Designing a minibinder for a bacterial DUF2007 domain-containing protein

The starting design is a 68-residue minibinder that lays two helices against a mostly helical face of its target, a bacterial DUF2007 domain-containing protein. The structures and every change in binding described here are computed, and none has been checked by measurement.

Target sequence, possibly one domain of the protein: MSVVAVYRPMDEVEARAILAYLKGEGIRAELRVFHNPWEISWLEGRSWGEILVLEEDSERARTVIEDFLSLTSQDEESQKEPPDVS

Starting binder sequence: SKIYRIPVLVKTKDGGYKILTFELESNDAEAIEEKVLRLLREAKEDGADPKEAFKQFYNQAREIFSSQ

Predicted structure:
């Protein structure tokens, strides 16, 4: 079975909360913690680790994570910070 | 390190409220997983919106860890 990374949390608090949120939705998820300085440097120090799920669950997981980010990054929608265009 | 209490207000199906209280040690971020799982389960059992309950918990947990 293939495992894919679906999110890179910024610290352990965010990581543990997302992990639990995913598990609460019935998604098997694991946390991979970065210990290698090369990995940290490569990601510009913005990432504490990765949230890993089975590939078959990846779309559900991304949807759940988007919901998490919506809840935790906007106490009040007042702002318009349009999502960045990629 | 200290132990903090996080009260979470949960609206029940009857239109009333109840308070779930969690204890979280400021140097024990691993415990966050268990607390969130319990919170989500209990909110669902009461017919409450688990998203509102989670938001209350997470915001307070962030403050605790940022203040240390």
């Amino acid at each position: 079975m293939s495992v894919v990374a679906v999110y890179r949390p910024m610290d352990e608090v965010e990581a543990r909360a997302i992990l639990a949120y995913l598990k609460g939705e019935g998604i098997r998820a694991e946390l991979r913690v970065f210990h290698n300085p090369w990995e940290i440097s490569w990601l510009e120090g913005r990432s504490w680790g990765e949230i890993l799920v089975l590939e078959e669950d990846s779309e559900r997981a991304r949807t759940v994570i988007e919901d998490f980010l919506s809840l935790t990054s906007q106490d009040e929608e007042s702002q318009k910070e349009p999502p960045d265009v990629s | 390190s200290k132990i903090y209490r996080i009260p979470v207000l949960v609206k029940t199906k009857d239109g009333g409220y109840k308070i779930l209280t969690f204890e979280l040690e400021s140097n024990d971020a691993e415990a966050i997983e268990e607390k969130v799982l319990r919170l989500l389960r209990e909110a669902k059992e009461d017919g409450a919106d688990p998203k509102e309950a989670f938001k209350q918990f997470y915001n307070q947990a962030r403050e605790i860890f940022s203040s240390q």

On the binder's first helix, I32, V36, L37 and L40 cover a strip that includes target V13, A17, A20 and Y21, while binder E33 forms salt bridges with target R16 and K23. On the second helix, F54 and Y58 rest against target A17, F68 and T72. Charge pairs flank them, linking binder K51 to target D67 and binder R62 to target D11. Each design below is built from the best so far, called the working design, and compared with it.

As long as E33->D + Y58->E is included, the binder is predicted to fall far short of the starting design. No reliable bound arrangement emerges, so only the old contacts offer clues. Aspartate keeps the charge of E33 but may be too short to reach target R16 and K23. Glutamate at 58 replaces a broad aromatic surface with a negative charge near target E14. Either could be responsible, and neither is kept.

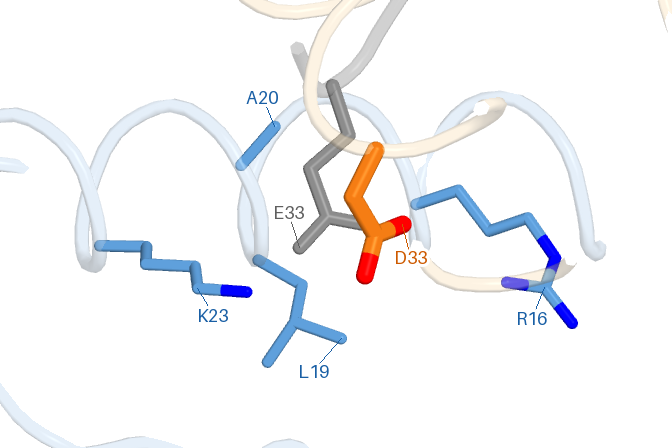
Binder E33->D beside target R16, L19, A20 and K23, with the old side chain in gray, the new one in orange and target residues in blue. Only one of the repeated predictions is pictured each time, with dashes for its possible hydrogen bonds; only those that persist from model to model count as bonds in the text.

All told, the E30->A + I32->V + K51->R variant is predicted to bind more strongly, and it becomes the working design. On the first helix, alanine at 30 gives up a salt bridge to target R16 but removes a negative charge close to target E12, which may be a favorable trade. The smaller V32 leaves target V13 and stays on R16 and A17, while binder V36 gains contact with target A17. R51 pairs with target D67 and lies against L71, as lysine did. The gain cannot be assigned to any one mutation.

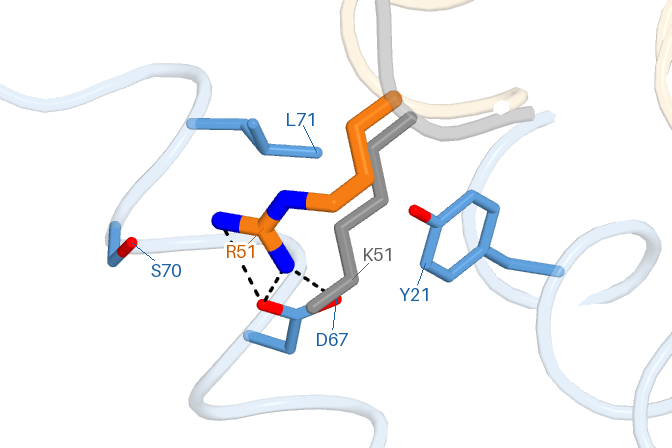
Binder K51->R with target Y21, D67, S70 and L71.

If the binder undergoes K55->R + R62->K, the complex is expected to form about as readily. Both swaps preserve positive charge on the second helix. R55 settles against target L71, which lysine only grazed. K62 keeps the salt bridge to target D11 and, along with binder V32, picks up target V13. The added packing brings no clear benefit, and the working design stands.

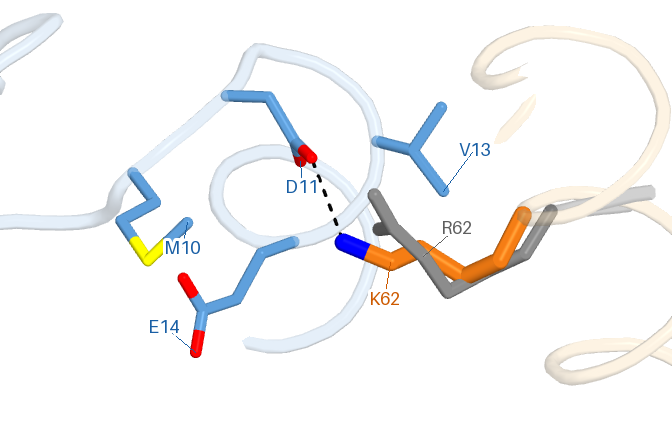
Binder R62->K with target M10, D11, V13 and E14.

As a variant of the working design, E33->H + R51->D + R62->L is a far weaker binder in the prediction, and it is dropped. Its position on the target is uncertain. The original residues supplied the salt bridges to target R16, K23, D67 and D11, and none of the replacements offers the same charge. Aspartate at 51 could also repel target D67. Lost charge complementarity is the likely cause.

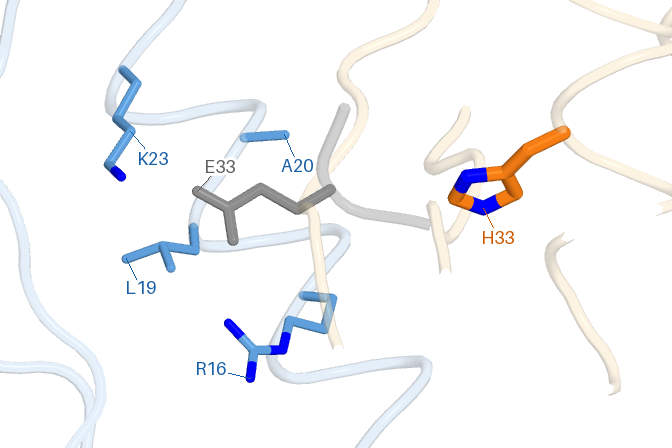
Binder E33->H, laid onto the earlier design's pose, with target R16, L19, A20 and K23.

L37->H + L40->W + R51->W vs. the working design: much weaker, as modelled. H37 only brushes target A20, where leucine sat snugly. The tryptophans spread further, W40 over target Y21, G24 and E25, and W51 over target Y21, D67, F68 and L71, but the salt bridge to D67 is gone. Broader contact apparently does not make up for the lost charge pair and leucine packing. The set is discarded.

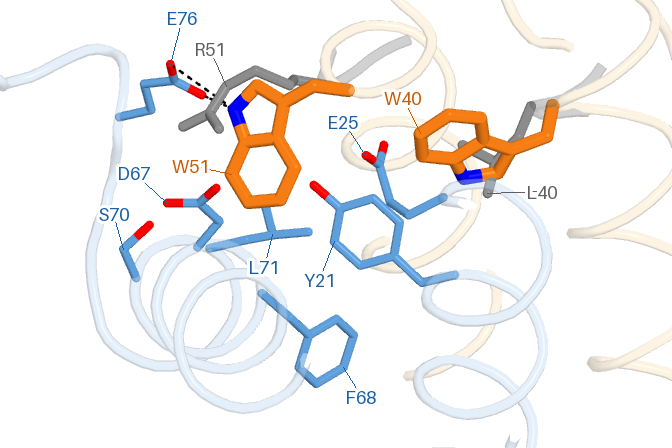
Binder R51->W and L40->W with target residues including Y21, E25, D67, F68 and L71.

With E42->D + F54->L, binding to the target rises, per the model, and both mutations join the working design. Position 42, on the first helix, has no lasting target contact in either form. L54 stays against target Y21, F68 and L71 and lets go of A17 and T72, while nearby binder R51 gains a hydrogen bond to target Y21. The smaller leucine may fit this hydrophobic patch better and give the arginine room, though its effect is not separated from that of D42.

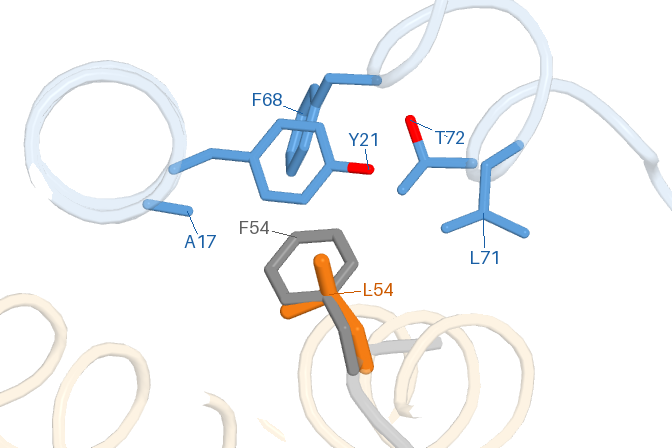
Binder F54->L with target A17, Y21, F68, L71 and T72.

As long as K55->R + N59->H is included, the binder is expected to track the working design closely. Arginine lies on target L71 just as lysine now does, since both have a long nonpolar stem. Further along the second helix, H59 loses asparagine's faint contact with target T72. The hydrogen bond from binder R51 to target Y21 also disappears, which suggests it is not decisive. Neither mutation is carried forward.

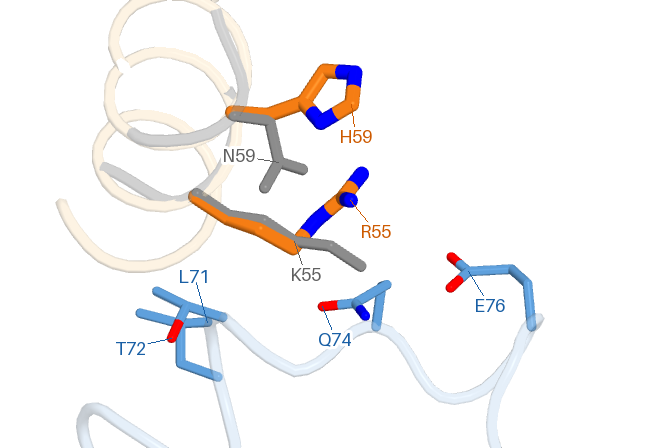
Binder K55->R and N59->H with target L71, T72, Q74 and E76.

All told, the A29->P + N59->H variant shows about the same predicted binding. Position 29 lies near the start of the first helix, where proline is often tolerated, and the ring rests on target E12 as alanine did. Here H59 makes a hydrogen bond to the backbone of target T72, without evident advantage. The working design is unchanged.

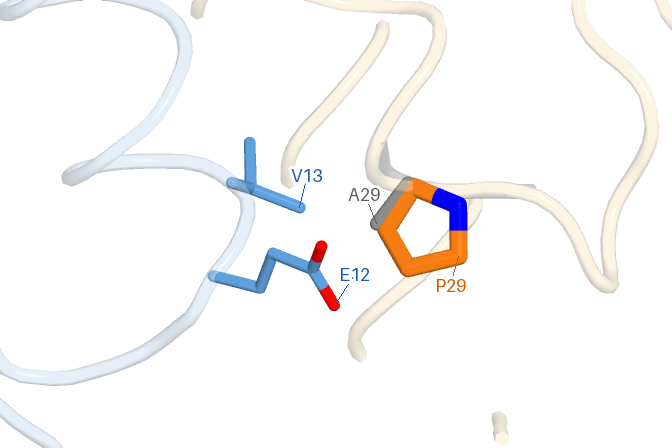
Binder A29->P with target E12 and V13.

If the binder undergoes E33->M + R62->Q, the complex is predicted to form far less readily, and the pair is rejected. The model finds no dependable placement for it. Methionine could mimic the packing of E33 on target R16 and L19, but not its salt bridges to R16 and K23. Glutamine likewise has no charge to offer target D11. A long side chain alone seems insufficient at one or both positions.

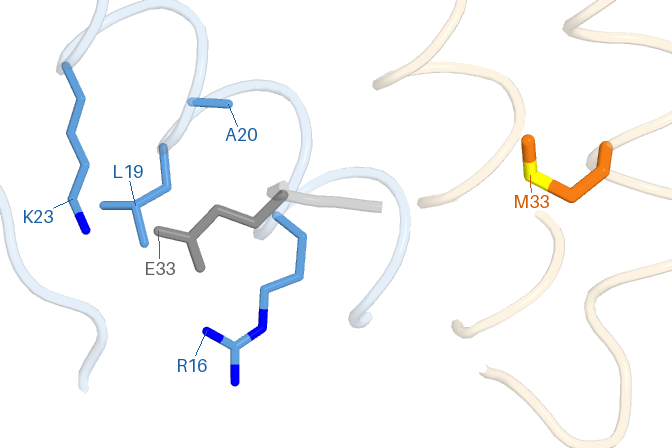
Binder E33->M, laid onto the earlier design's pose, with target R16, L19, A20 and K23.

As a variant of the working design, E25->D + A29->P is computed to be about equally effective, and it is not adopted. Binder residue 25 sits on the second strand and holds no steady contact with the target as either acid. P29 again rests on target E12, so the interface is essentially as before.

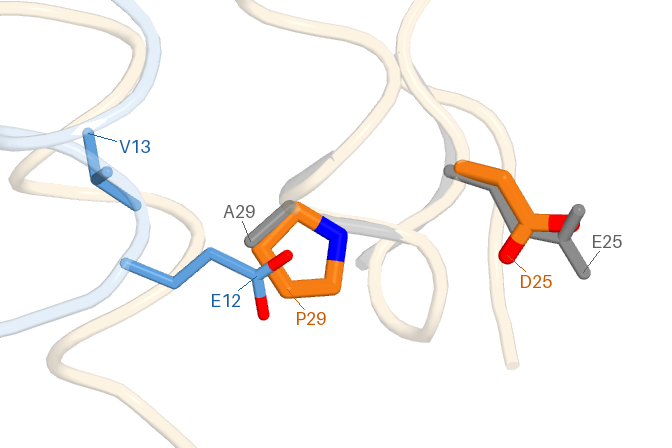
Binder A29->P and E25->D, with target E12 and V13 drawn.

A29->P + K55->R + N59->H vs. the working design: roughly equivalent in predicted binding. P29 keeps target E12, and R55 keeps target L71 while adding a salt bridge to target D75, which H59 also touches. The contacts do not explain why this brings no gain, although a charge pair at the rim of an interface may be worth little in water. The working design stays.

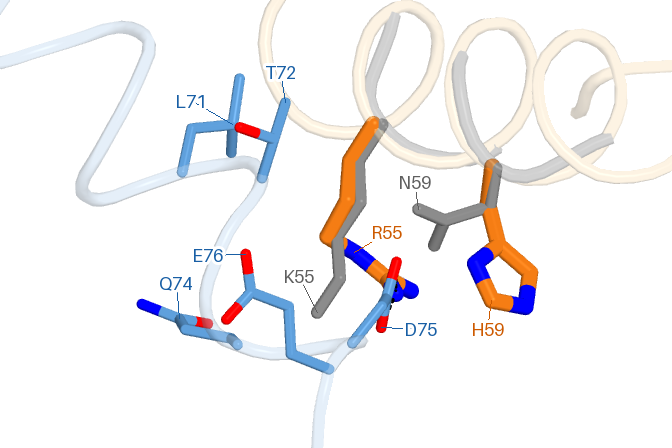
Binder K55->R and N59->H with target L71, T72, Q74, D75 and E76.

With L40->M + K44->L + Y58->H, binding drops sharply, per the model, and no trustworthy complex is obtained. In the working design, which is retained, L40 leans on target Y21 and K44 just reaches target G24, whereas Y58 spans target V13, E14, A17, F68 and T72. That makes the smaller, more polar histidine the leading suspect, though the first-helix mutations may contribute.

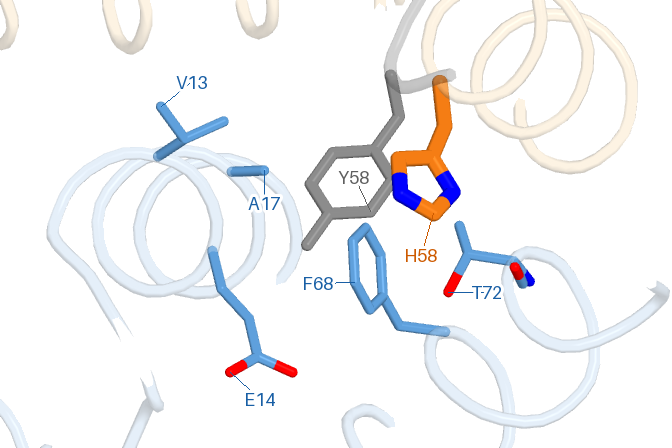
Binder Y58->H, laid onto the earlier design's pose, with target V13, E14, A17, F68 and T72.

As long as A29->D + K55->Q is included, the binder is predicted to trail the working design by a wide margin. Its bound geometry is unresolved. Alanine and proline both sit comfortably against target E12, whereas aspartate would bring like charges together. Glutamine at 55 removes a positive charge near the target's acidic tail and may alter the packing on target L71. Both explanations are plausible, and both mutations are dropped.

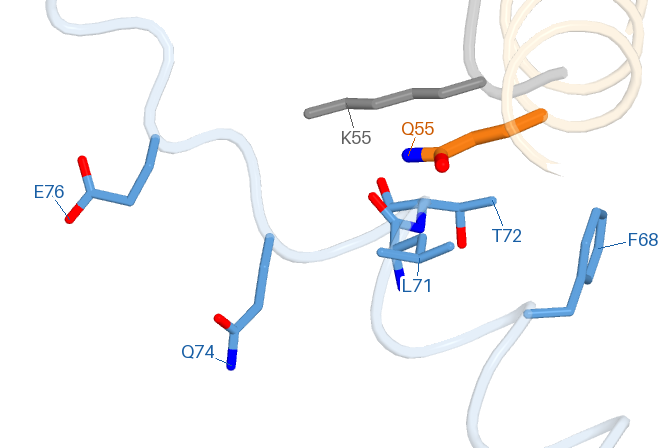
Binder K55->Q with target F68, L71, T72, Q74 and E76.

All told, the Y4->P + S26->P + A29->P variant is modelled to bind much like the working design and does not replace it. Position 4, on the binder's first strand, and position 26, in a loop, make no persistent target contact before or after. P29 stays on target E12. Proline can disrupt a strand, so similar predicted binding should not be read as similar folding stability.

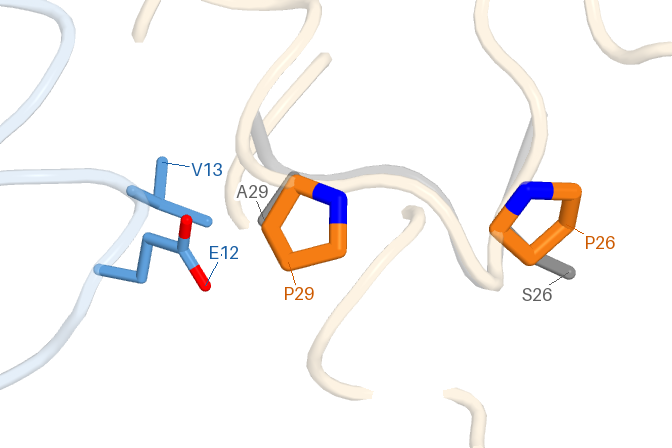
Binder A29->P and S26->P, with target E12 and V13 drawn.

If the binder undergoes V32->E + R51->H + N59->Q, the complex is expected to form much less readily. The variant cannot be placed with confidence and is set aside. Glutamate at 32 puts a charge where valine packed against target R16 and A17, which may be costly to bury despite the neighboring arginine. Histidine at 51 is short and mostly neutral, so it probably cannot replace the links to target D67 and Y21. N59 only skimmed target T72, making that mutation a less likely cause.

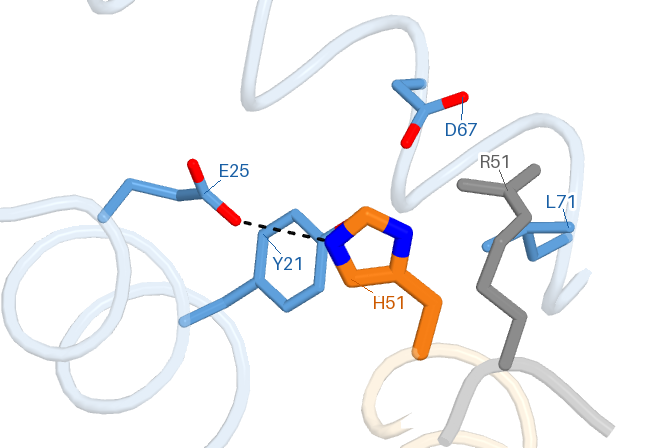
Binder R51->H with target Y21, E25, D67 and L71.

As a variant of the working design, Y17->P + N59->H + S67->A has about equal predicted affinity and is not kept. Binder positions 17, on the second strand, and 67, at the end of the second helix, do not steadily engage the target in either form. H59 gives up only a marginal contact with target T72.

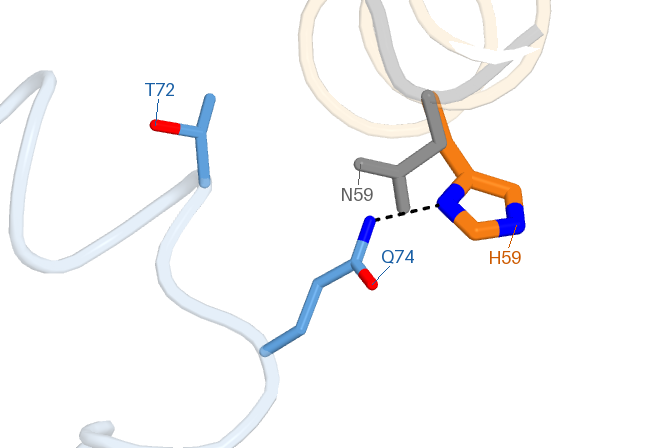
Binder N59->H with target T72 and Q74.

The best design overall carries E30->A + I32->V + E42->D + K51->R + F54->L. It is predicted to bind far better than the start, and its interface is modelled with confidence.

Final binder sequence: SKIYRIPVLVKTKDGGYKILTFELESNDAAAVEEKVLRLLRDAKEDGADPREALKQFYNQAREIFSSQ

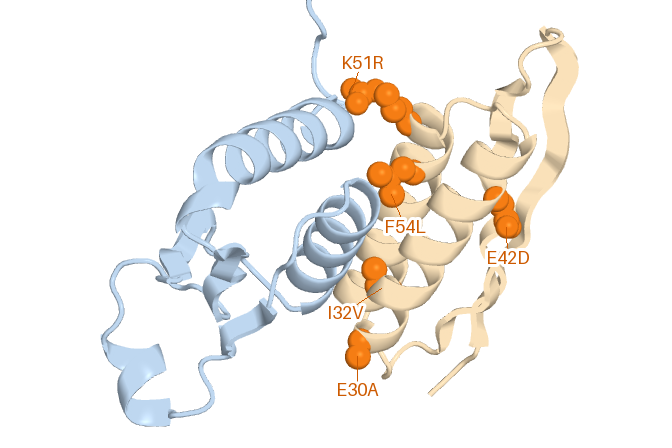
The whole final complex, with the target in pale blue, the binder in pale orange and the side chains that differ from the start as orange spheres.

For this target, the predictions favor a hydrophobic center bordered by matched charges. In the center, modest aliphatic side chains at binder V32, V36, L37, L40 and L54 cover target A17, A20, Y21, F68 and L71. Binder Y58 supplies a broad aromatic surface across the site, and F65 covers target V13. At the border, the favored binder has glutamate at 33 for target R16 and K23, arginine at 51 for target D67, and arginine or lysine at 62 for target D11. Lysine or arginine suits position 55, against target L71, and small uncharged residues suit 29 and 30, near target E12.

The predictions disfavor designs that shorten or neutralize binder E33, remove the positive charge at 51, 55 or 62, put an acid at 29 or 32, replace Y58 with a smaller polar residue, or trade the leucines at 37 and 40 for polar or bulky rings. Each of these warnings comes from mutations made in combination. Extra contacts near target T72 and D75 bring no predicted gain, so the central fit and the flanking charge pairs come first.